# Substitutions in a minibinder against a DUF302 protein

The target is a DUF302 domain-containing protein from Mucilaginibacter.

Target sequence: METIITIKHRALTIDADFKQFNKKMVSLLGAIGKEDFDLIKSHPEIAQSHLRSLGGFEDLILFGVQEHGALLRLDGQNKNAIQYILGNPLIALQMTRHDVRAALYAPLRILVYETATGQITIEYDLPSTLFGQFGNPEILEIGLLLDQKLEKLVNESVNRSVR

Starting minibinder sequence: GRREELEELFELIIRLFLASFRRRVDRMAYFYGGKDDDGDFDLDDLDDDDRETFERIVRRSLESFRDFMEEFEELMEEEERRQ

The predicted pose of the binder on its target:
Amino acid sequence: METIITIKHRALTIDADFKQFNKKMVSLLGAIGKEDFDLIKSHPEIAQSHLRSLGGFEDLILFGVQEHGALLRLDGQNKNAIQYILGNPLIALQMTRHDVRAALYAPLRILVYETATGQITIEYDLPSTLFGQFGNPEILEIGLLLDQKLEKLVNESVNRSVR
Amino acid sequence: GRREELEELFELIIRLFLASFRRRVDRMAYFYGGKDDDGDFDLDDLDDDDRETFERIVRRSLESFRDFMEEFEELMEEEERRQ
Repeated sequence: METIITIKHRALTIDADFKQFNKKMVSLLGAIGKEDFDLIKSHPEIAQSHLRSLGGFEDLILFGVQEHGALLRLDGQNKNAIQYILGNPLIALQMTRHDVRAALYAPLRILVYETATGQITIEYDLPSTLFGQFGNPEILEIGLLLDQKLEKLVNESVNRSVR
Repeated sequence: GRREELEELFELIIRLFLASFRRRVDRMAYFYGGKDDDGDFDLDDLDDDDRETFERIVRRSLESFRDFMEEFEELMEEEERRQ
């Protein structure tokens, strides 16, 4: 069965240095590895407390990056682009415990790339519209919180990277 | 016994916290331009803004660890009450 969902997409173009913006953004994010996830199975009694300690700015954790700029160079394009995969597994739990389908959109994704004019563009889909599709007000509330967290992260990264 | 299990768990949590902190530092080094020959991140090469960012990471990591330690103490007290 196929359905149509309506999402709100945000794109910001700013006059900032690509390397400096990404350095500042990454500095704000927490870190997590396989061993931290293994704790959920081996020591569930303290896993939540431990995972809670790993969050960075706005409790956000970086799970990984995809350097699309490197792929573009295979096609002869000299353009910088990076996709961030970020979130918080405990925040995700607050949604998935009500409806496991929310897991499809967790963790979140932000794309940052250089424009032809040497600016950067930051793009992402608003969490509240992704998570709002399930008709559950508790899940929507968390999506709205995540909207605010992403906005704060981007603004903090911009404030440190503006020329 | 149960006490030894909690002590081993405490040591595991410390190791995981330090590993998480090291991952954050390594990410900074990657975006800053790499490490010196022995693999250590050289703080003397940071400008003022980058140094402030690094110091904030350290401060927040320590605050998070302190908060976890308070919760871990509560878990140990709860476990003793169950005994």

All structures and binding effects here come from computation, and none should be taken as an experimental result.

## Ile13Leu

What happens when Ile13, in the binder's first helix, becomes leucine? Ile13Leu performs about the same in silico, so the starting design remains the incumbent. Isoleucine lies against target Leu39, Ile46 and His50, whereas leucine reaches only Ile46. Binder Arg24 and Ile57 also lose contact with target Gly30 and Ser27, respectively, yet these losses carry no evident cost.

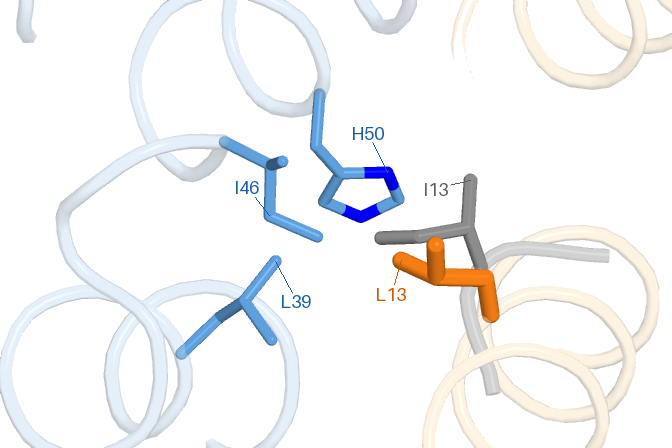
Ile13Leu beside target Leu39, Ile46 and His50, with the old side chain gray, the new one orange and target residues blue. These views use one predicted model apiece and draw its polar contacts as dashes; only those that persist from model to model count as bonds in the text.

## Phe10Arg/Leu75Phe

How does a substitution in each helix fare? Phe10Arg/Leu75Phe is predicted to bind better and becomes the incumbent. Neither residue at position 10 holds a steady target contact. In the second helix, Leu75 touches target Ile46, while the broader phenylalanine covers Glu45 as well, and elsewhere binder Tyr30 settles against target Glu67. Extra buried surface may help, but the trial cannot apportion credit between the substitutions.

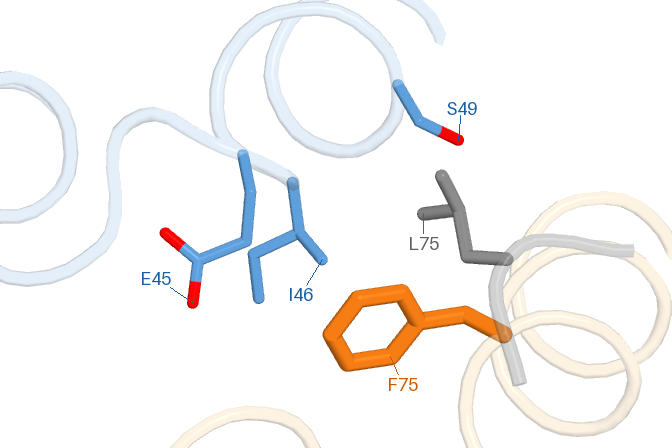
Leu75Phe with target Glu45, Ile46 and Ser49.

## Arg23Trp

Can tryptophan replace Arg23 in the first helix? Arg23Trp underperforms in silico and is dropped. The arginine rests along target Ala31 and Ile32 and forms a salt bridge with Asp36. Tryptophan cannot supply that charge, a plausible reason why the variant has no reliably modelled position on the target.

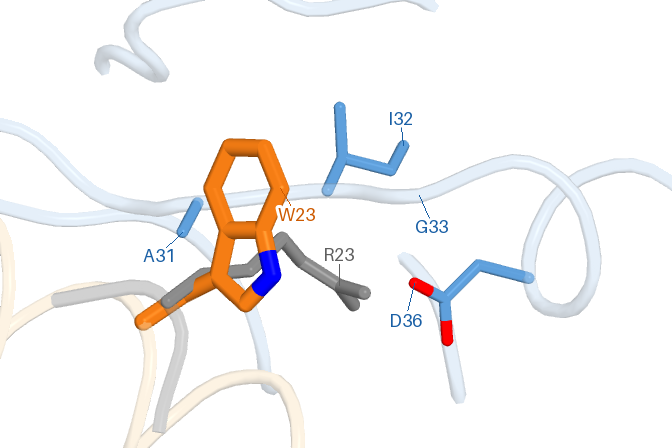
Arg23Trp with target Ala31, Ile32, Gly33 and Asp36.

## Arg23Tyr

What about tyrosine at the same position? Arg23Tyr is predicted to bind far worse, and the incumbent stands. Again the placement is uncertain. Taken together, the two aromatics suggest that this acidic part of the target prefers a flexible, positively charged side chain to a neutral ring.

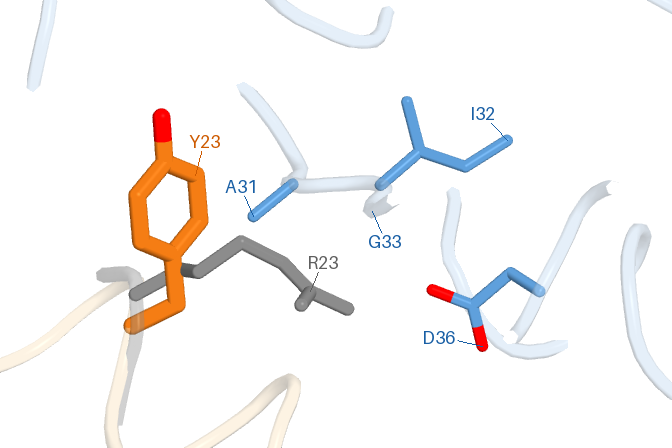
Arg23Tyr with target Ala31, Ile32, Gly33 and Asp36.

## Leu16Phe/Arg24His

How do two new rings in the first helix perform? Leu16Phe/Arg24His underperforms by a wide margin in silico and is discarded. Leu16 nestles among target Glu35, Leu39 and His50, while Arg24 hydrogen-bonds to the target backbone at Ser27 and Leu29. Crowding at 16 or a poor fit at 24 could be responsible, but no dependable complex emerges to distinguish them.

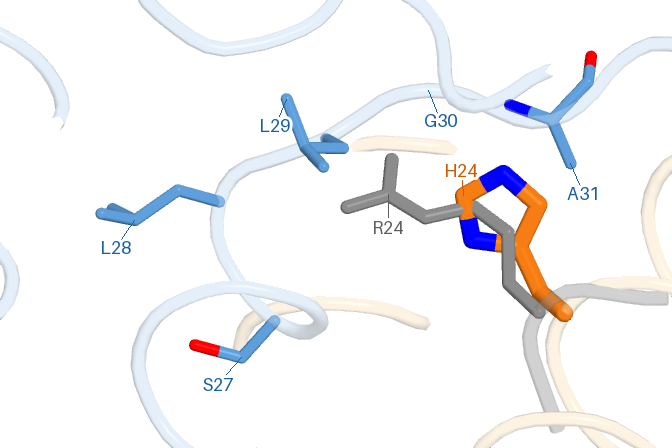
Arg24His with target Ser27, Leu28, Leu29, Gly30 and Ala31.

## Leu16His/Glu71Gln

And histidine at 16, with glutamine at 71 in the second helix? Leu16His/Glu71Gln is predicted to bind much worse and is not kept. Glu71 hydrogen-bonds to target Ser49 and pairs with Arg52. Glutamine removes the charge for that pairing, while histidine puts a polar ring where leucine meets target Leu39. Either might explain why the binder cannot be placed with confidence.

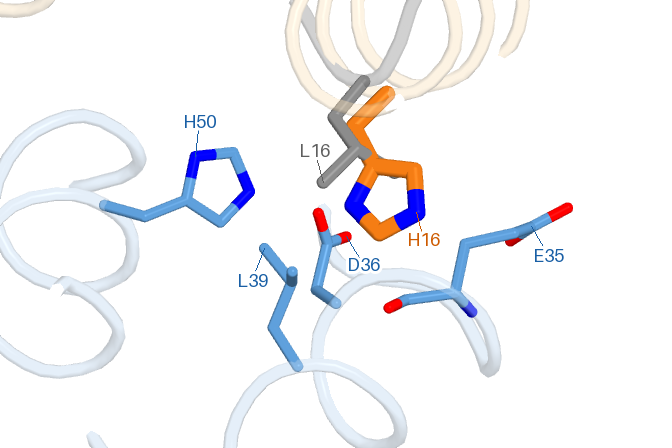
Leu16His with target Glu35, Asp36, Leu39 and His50.

## Arg60Lys

What does exchanging one basic residue for another do in the second helix? Arg60Lys leaves predicted binding essentially unchanged, so arginine stays. Arg60 hydrogen-bonds to the target backbone at Gly55 and Gly56, while lysine finds no lasting partner. New contacts may compensate: binder Asp49 forms a salt bridge with target Arg163, and binder Arg24 touches target Ala31.

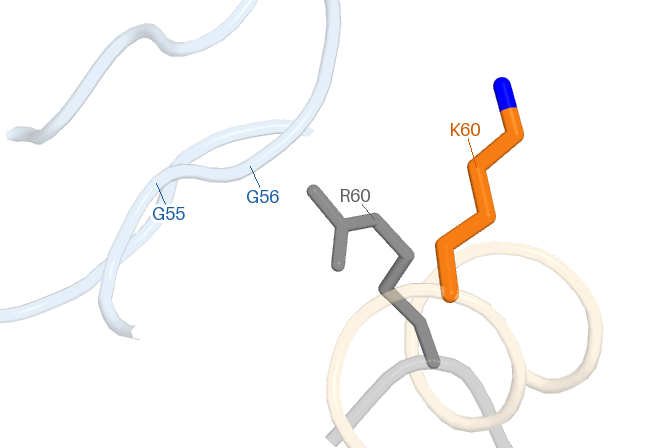
Arg60Lys with target Gly55 and Gly56.

## Leu9Gly

What follows from removing the side chain at 9, early in the first helix? Leu9Gly is predicted to bind worse and is set aside. Leucine leans on target His43 and Ile46, and without it the modelled arrangement is uncertain. Glycine offers no comparable surface and tends to loosen helices, and both effects may contribute.

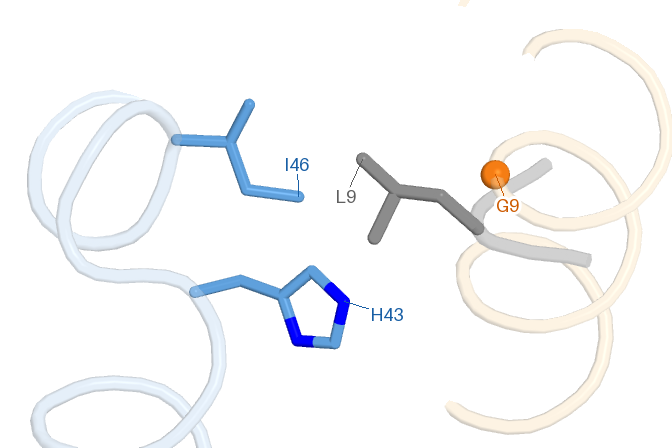
Leu9Gly with target His43 and Ile46.

## Arg27Leu/Asp50Asn

What if each helix gives up a charge? In silico, Arg27Leu/Asp50Asn underperforms heavily, leaving the incumbent in place. Arg27 stretches across target Val26, Ala31 and Leu62 and hydrogen-bonds to the Gly30 backbone, while Asp50 forms a salt bridge with target Lys23. Leucine cannot make that side-chain hydrogen bond, nor asparagine that bridge. The variant yields no trustworthy structure, and the costs cannot be separated.

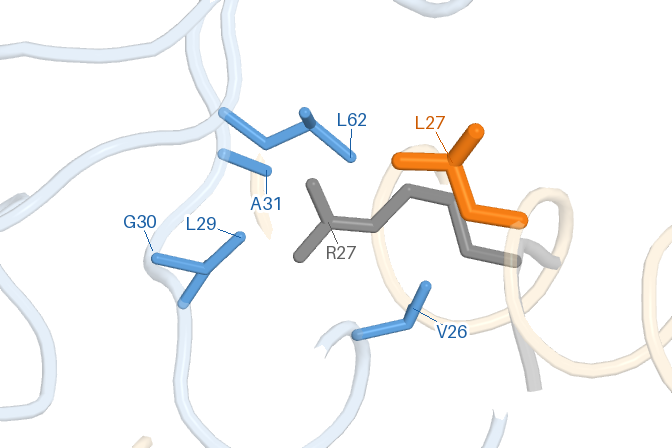
Arg27Leu with target Val26, Leu29, Gly30, Ala31 and Leu62.

## Ile57Lys

How does lysine do at 57 in the second helix? Ile57Lys is predicted to bind far worse and is not carried forward. Isoleucine sits against target Ser27, whereas the lysine variant has no well-defined placement. A charge may be costly to bury here, or may disturb the binder's own helix packing.

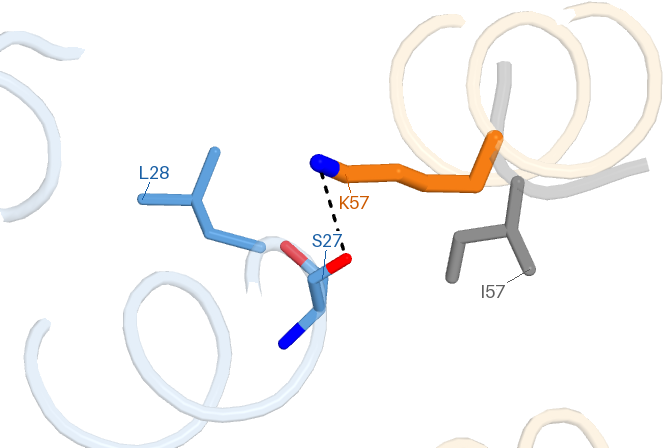
Ile57Lys with target Ser27 and Leu28.

## Tyr30Phe

Does the hydroxyl of Tyr30 in the first helix matter? Tyr30Phe is about level with the incumbent in silico, and tyrosine is retained. Both rings lie against target Glu67, but only tyrosine hydrogen-bonds to it. That bond apparently adds little, perhaps because water can satisfy the glutamate instead.

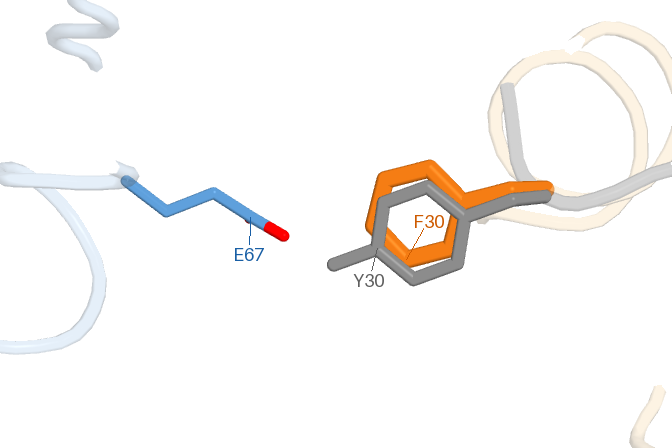
Tyr30Phe with target Glu67.

## Ser20Thr

What does an added methyl group do at 20 in the first helix? Ser20Thr is predicted to bind about equally well and is not adopted. Serine hydrogen-bonds to the backbone of target Ala31, while threonine instead presses against Ala31 and Leu54. The polar contact lost and the packing gained seem to cancel.

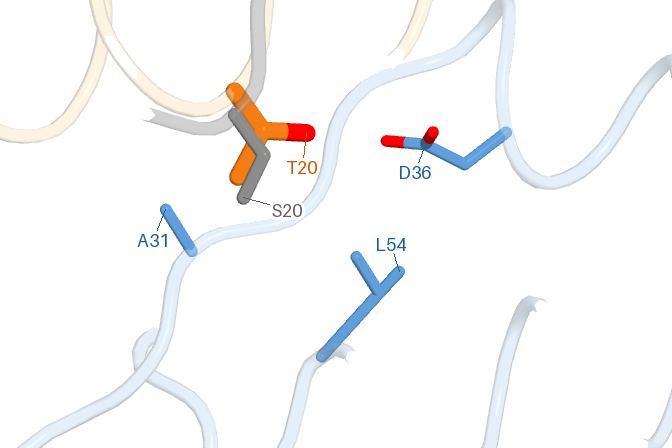
Ser20Thr with target Ala31, Asp36 and Leu54.

## Arg24Ile

How does a branched hydrocarbon fare at 24? Arg24Ile outperforms the incumbent in silico and replaces it. Arginine's hydrogen bonds to the target backbone at Ser27 and Leu29 disappear, as does its contact with Gly30, and isoleucine rests on Ala31. Binder Ser20 also loses its hydrogen bond to Ala31. A compact nonpolar contact may be worth more here than bonds that require immobilizing and dehydrating a long, charged side chain.

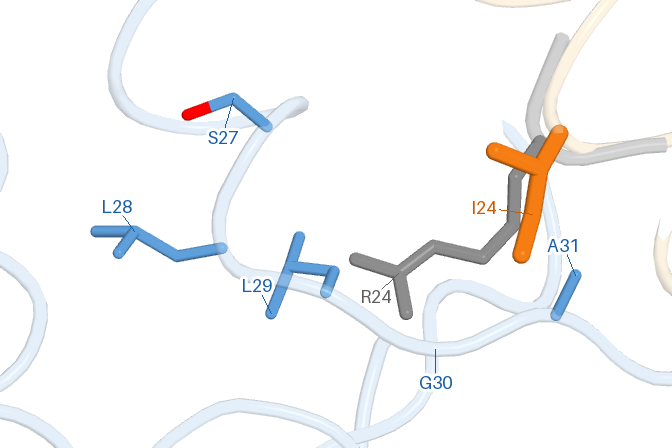
Arg24Ile with target Ser27, Leu28, Leu29, Gly30 and Ala31.

## Ile13Val

What happens when position 13 shrinks? Ile13Val is predicted to bind better, making it the new incumbent. Isoleucine by now contacts only target Ile46, which valine merely grazes. Binder Arg23 gains contact with target Gly33, while binder Phe68 loses it with target Ser53. These contacts do not clearly explain the gain, though the leucine and valine trials both suggest that extensive packing at 13 is unnecessary.

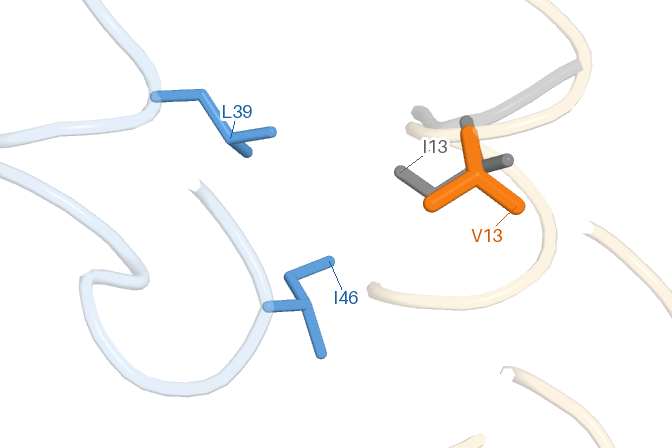
Ile13Val with target Leu39 and Ile46.

## Leu9Phe

And a larger side chain at 9? Leu9Phe underperforms in silico, so leucine stays. The ring touches target His43 and Ile46 just as leucine does, so the contacts alone do not account for the decline. With glycine also faring worse, the site seems to favor a medium-sized aliphatic residue.

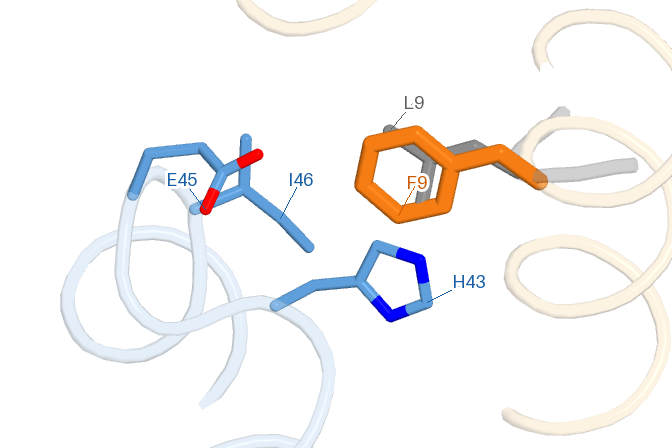
Leu9Phe with target His43, Glu45 and Ile46.

## Leu16Arg/Arg27Gln

What if the first helix gains an arginine at 16 and loses one at 27? Leu16Arg/Arg27Gln is predicted to bind far worse and is dropped. Arg16 forms salt bridges with target Glu35 and Asp36 but gives up leucine's contacts with Leu39 and His50. Gln27 still touches target Ala31 and Leu62, but loses Val26 and the backbone hydrogen bonds to Leu29 and Gly30. Binder Phe31 gains contact with target Lys23 and Tyr84. The new interactions apparently cannot offset the losses, although neither substitution can be blamed alone.

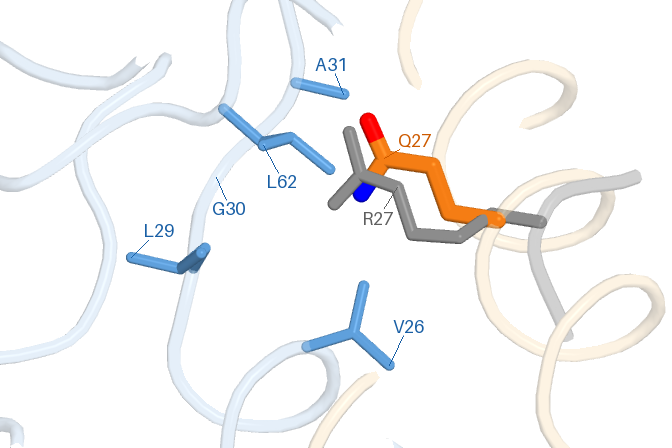
Arg27Gln with target Val26, Leu29, Gly30, Ala31 and Leu62.

## Ser20Asn

How does an amide perform at 20? Ser20Asn outperforms the incumbent in silico and is kept. Serine at this stage only brushes target Ala31 and Leu54, whereas asparagine both lies against Ala31 and hydrogen-bonds to its backbone. Binder Arg23 loses its Gly33 contact and Asp36 salt bridge, and pairs with target Glu35 in the resulting model. Asparagine's reach may let it combine the packing and bonding that threonine and serine offered separately.

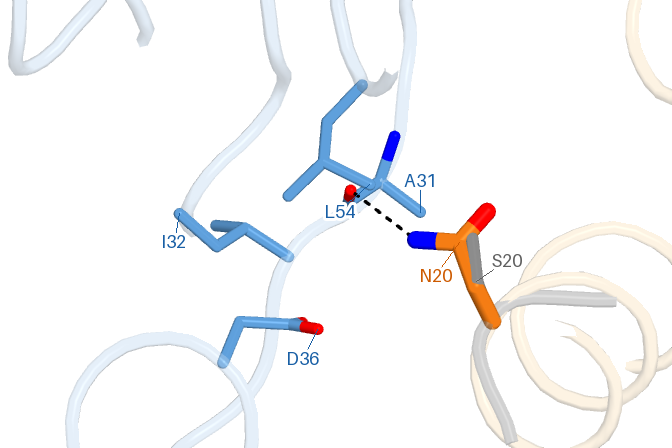
Ser20Asn with target Ala31, Ile32, Asp36 and Leu54.

## Phe10Arg/Ile13Val/Ser20Asn/Arg24Ile/Leu75Phe

The best design overall carries these five substitutions. It is predicted to bind far better than the start, and its interface is modelled with confidence.

Final sequence: GRREELEELRELVIRLFLANFRRIVDRMAYFYGGKDDDGDFDLDDLDDDDRETFERIVRRSLESFRDFMEEFEEFMEEEERRQ

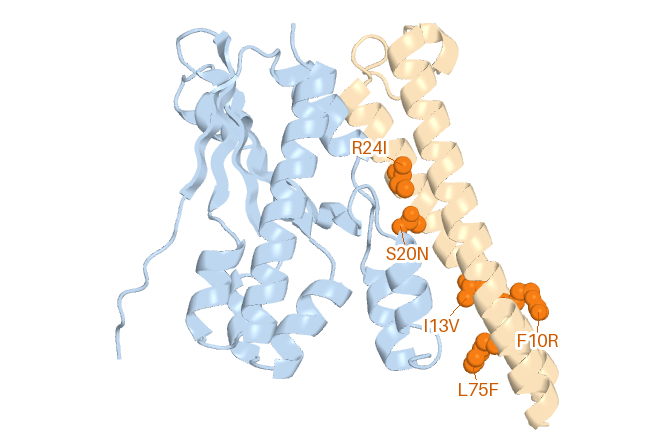
The final complex, with the target pale blue, the binder pale orange and side chains that differ from the start as orange spheres.

What does this target want from a binder? The predictions favor hydrophobic cover around target Ile46, supplied by binder Leu9, Phe72 and Phe75, with a small valine at 13. Binder Leu16 and Phe68 meet target His50, and Ile57 and Phe31 cover target Ser27 and Val26, respectively. At binder position 30, either tyrosine or phenylalanine serves.

Along the target loop around Ala31, the models favor an amide at binder position 20, a nonpolar branch at 24, and arginines at 23 and 27, the first pairing with an acid and the second bonding to backbone. Binder Asp50 and Glu71 complement target Lys23 and Arg52, though neither is tested alone.

The predictions argue against aromatics at binder position 23, glycine or phenylalanine at 9, and lysine at 57. Replacing Leu16 or Arg27 also looks risky, with the caveat that each is changed only alongside another substitution.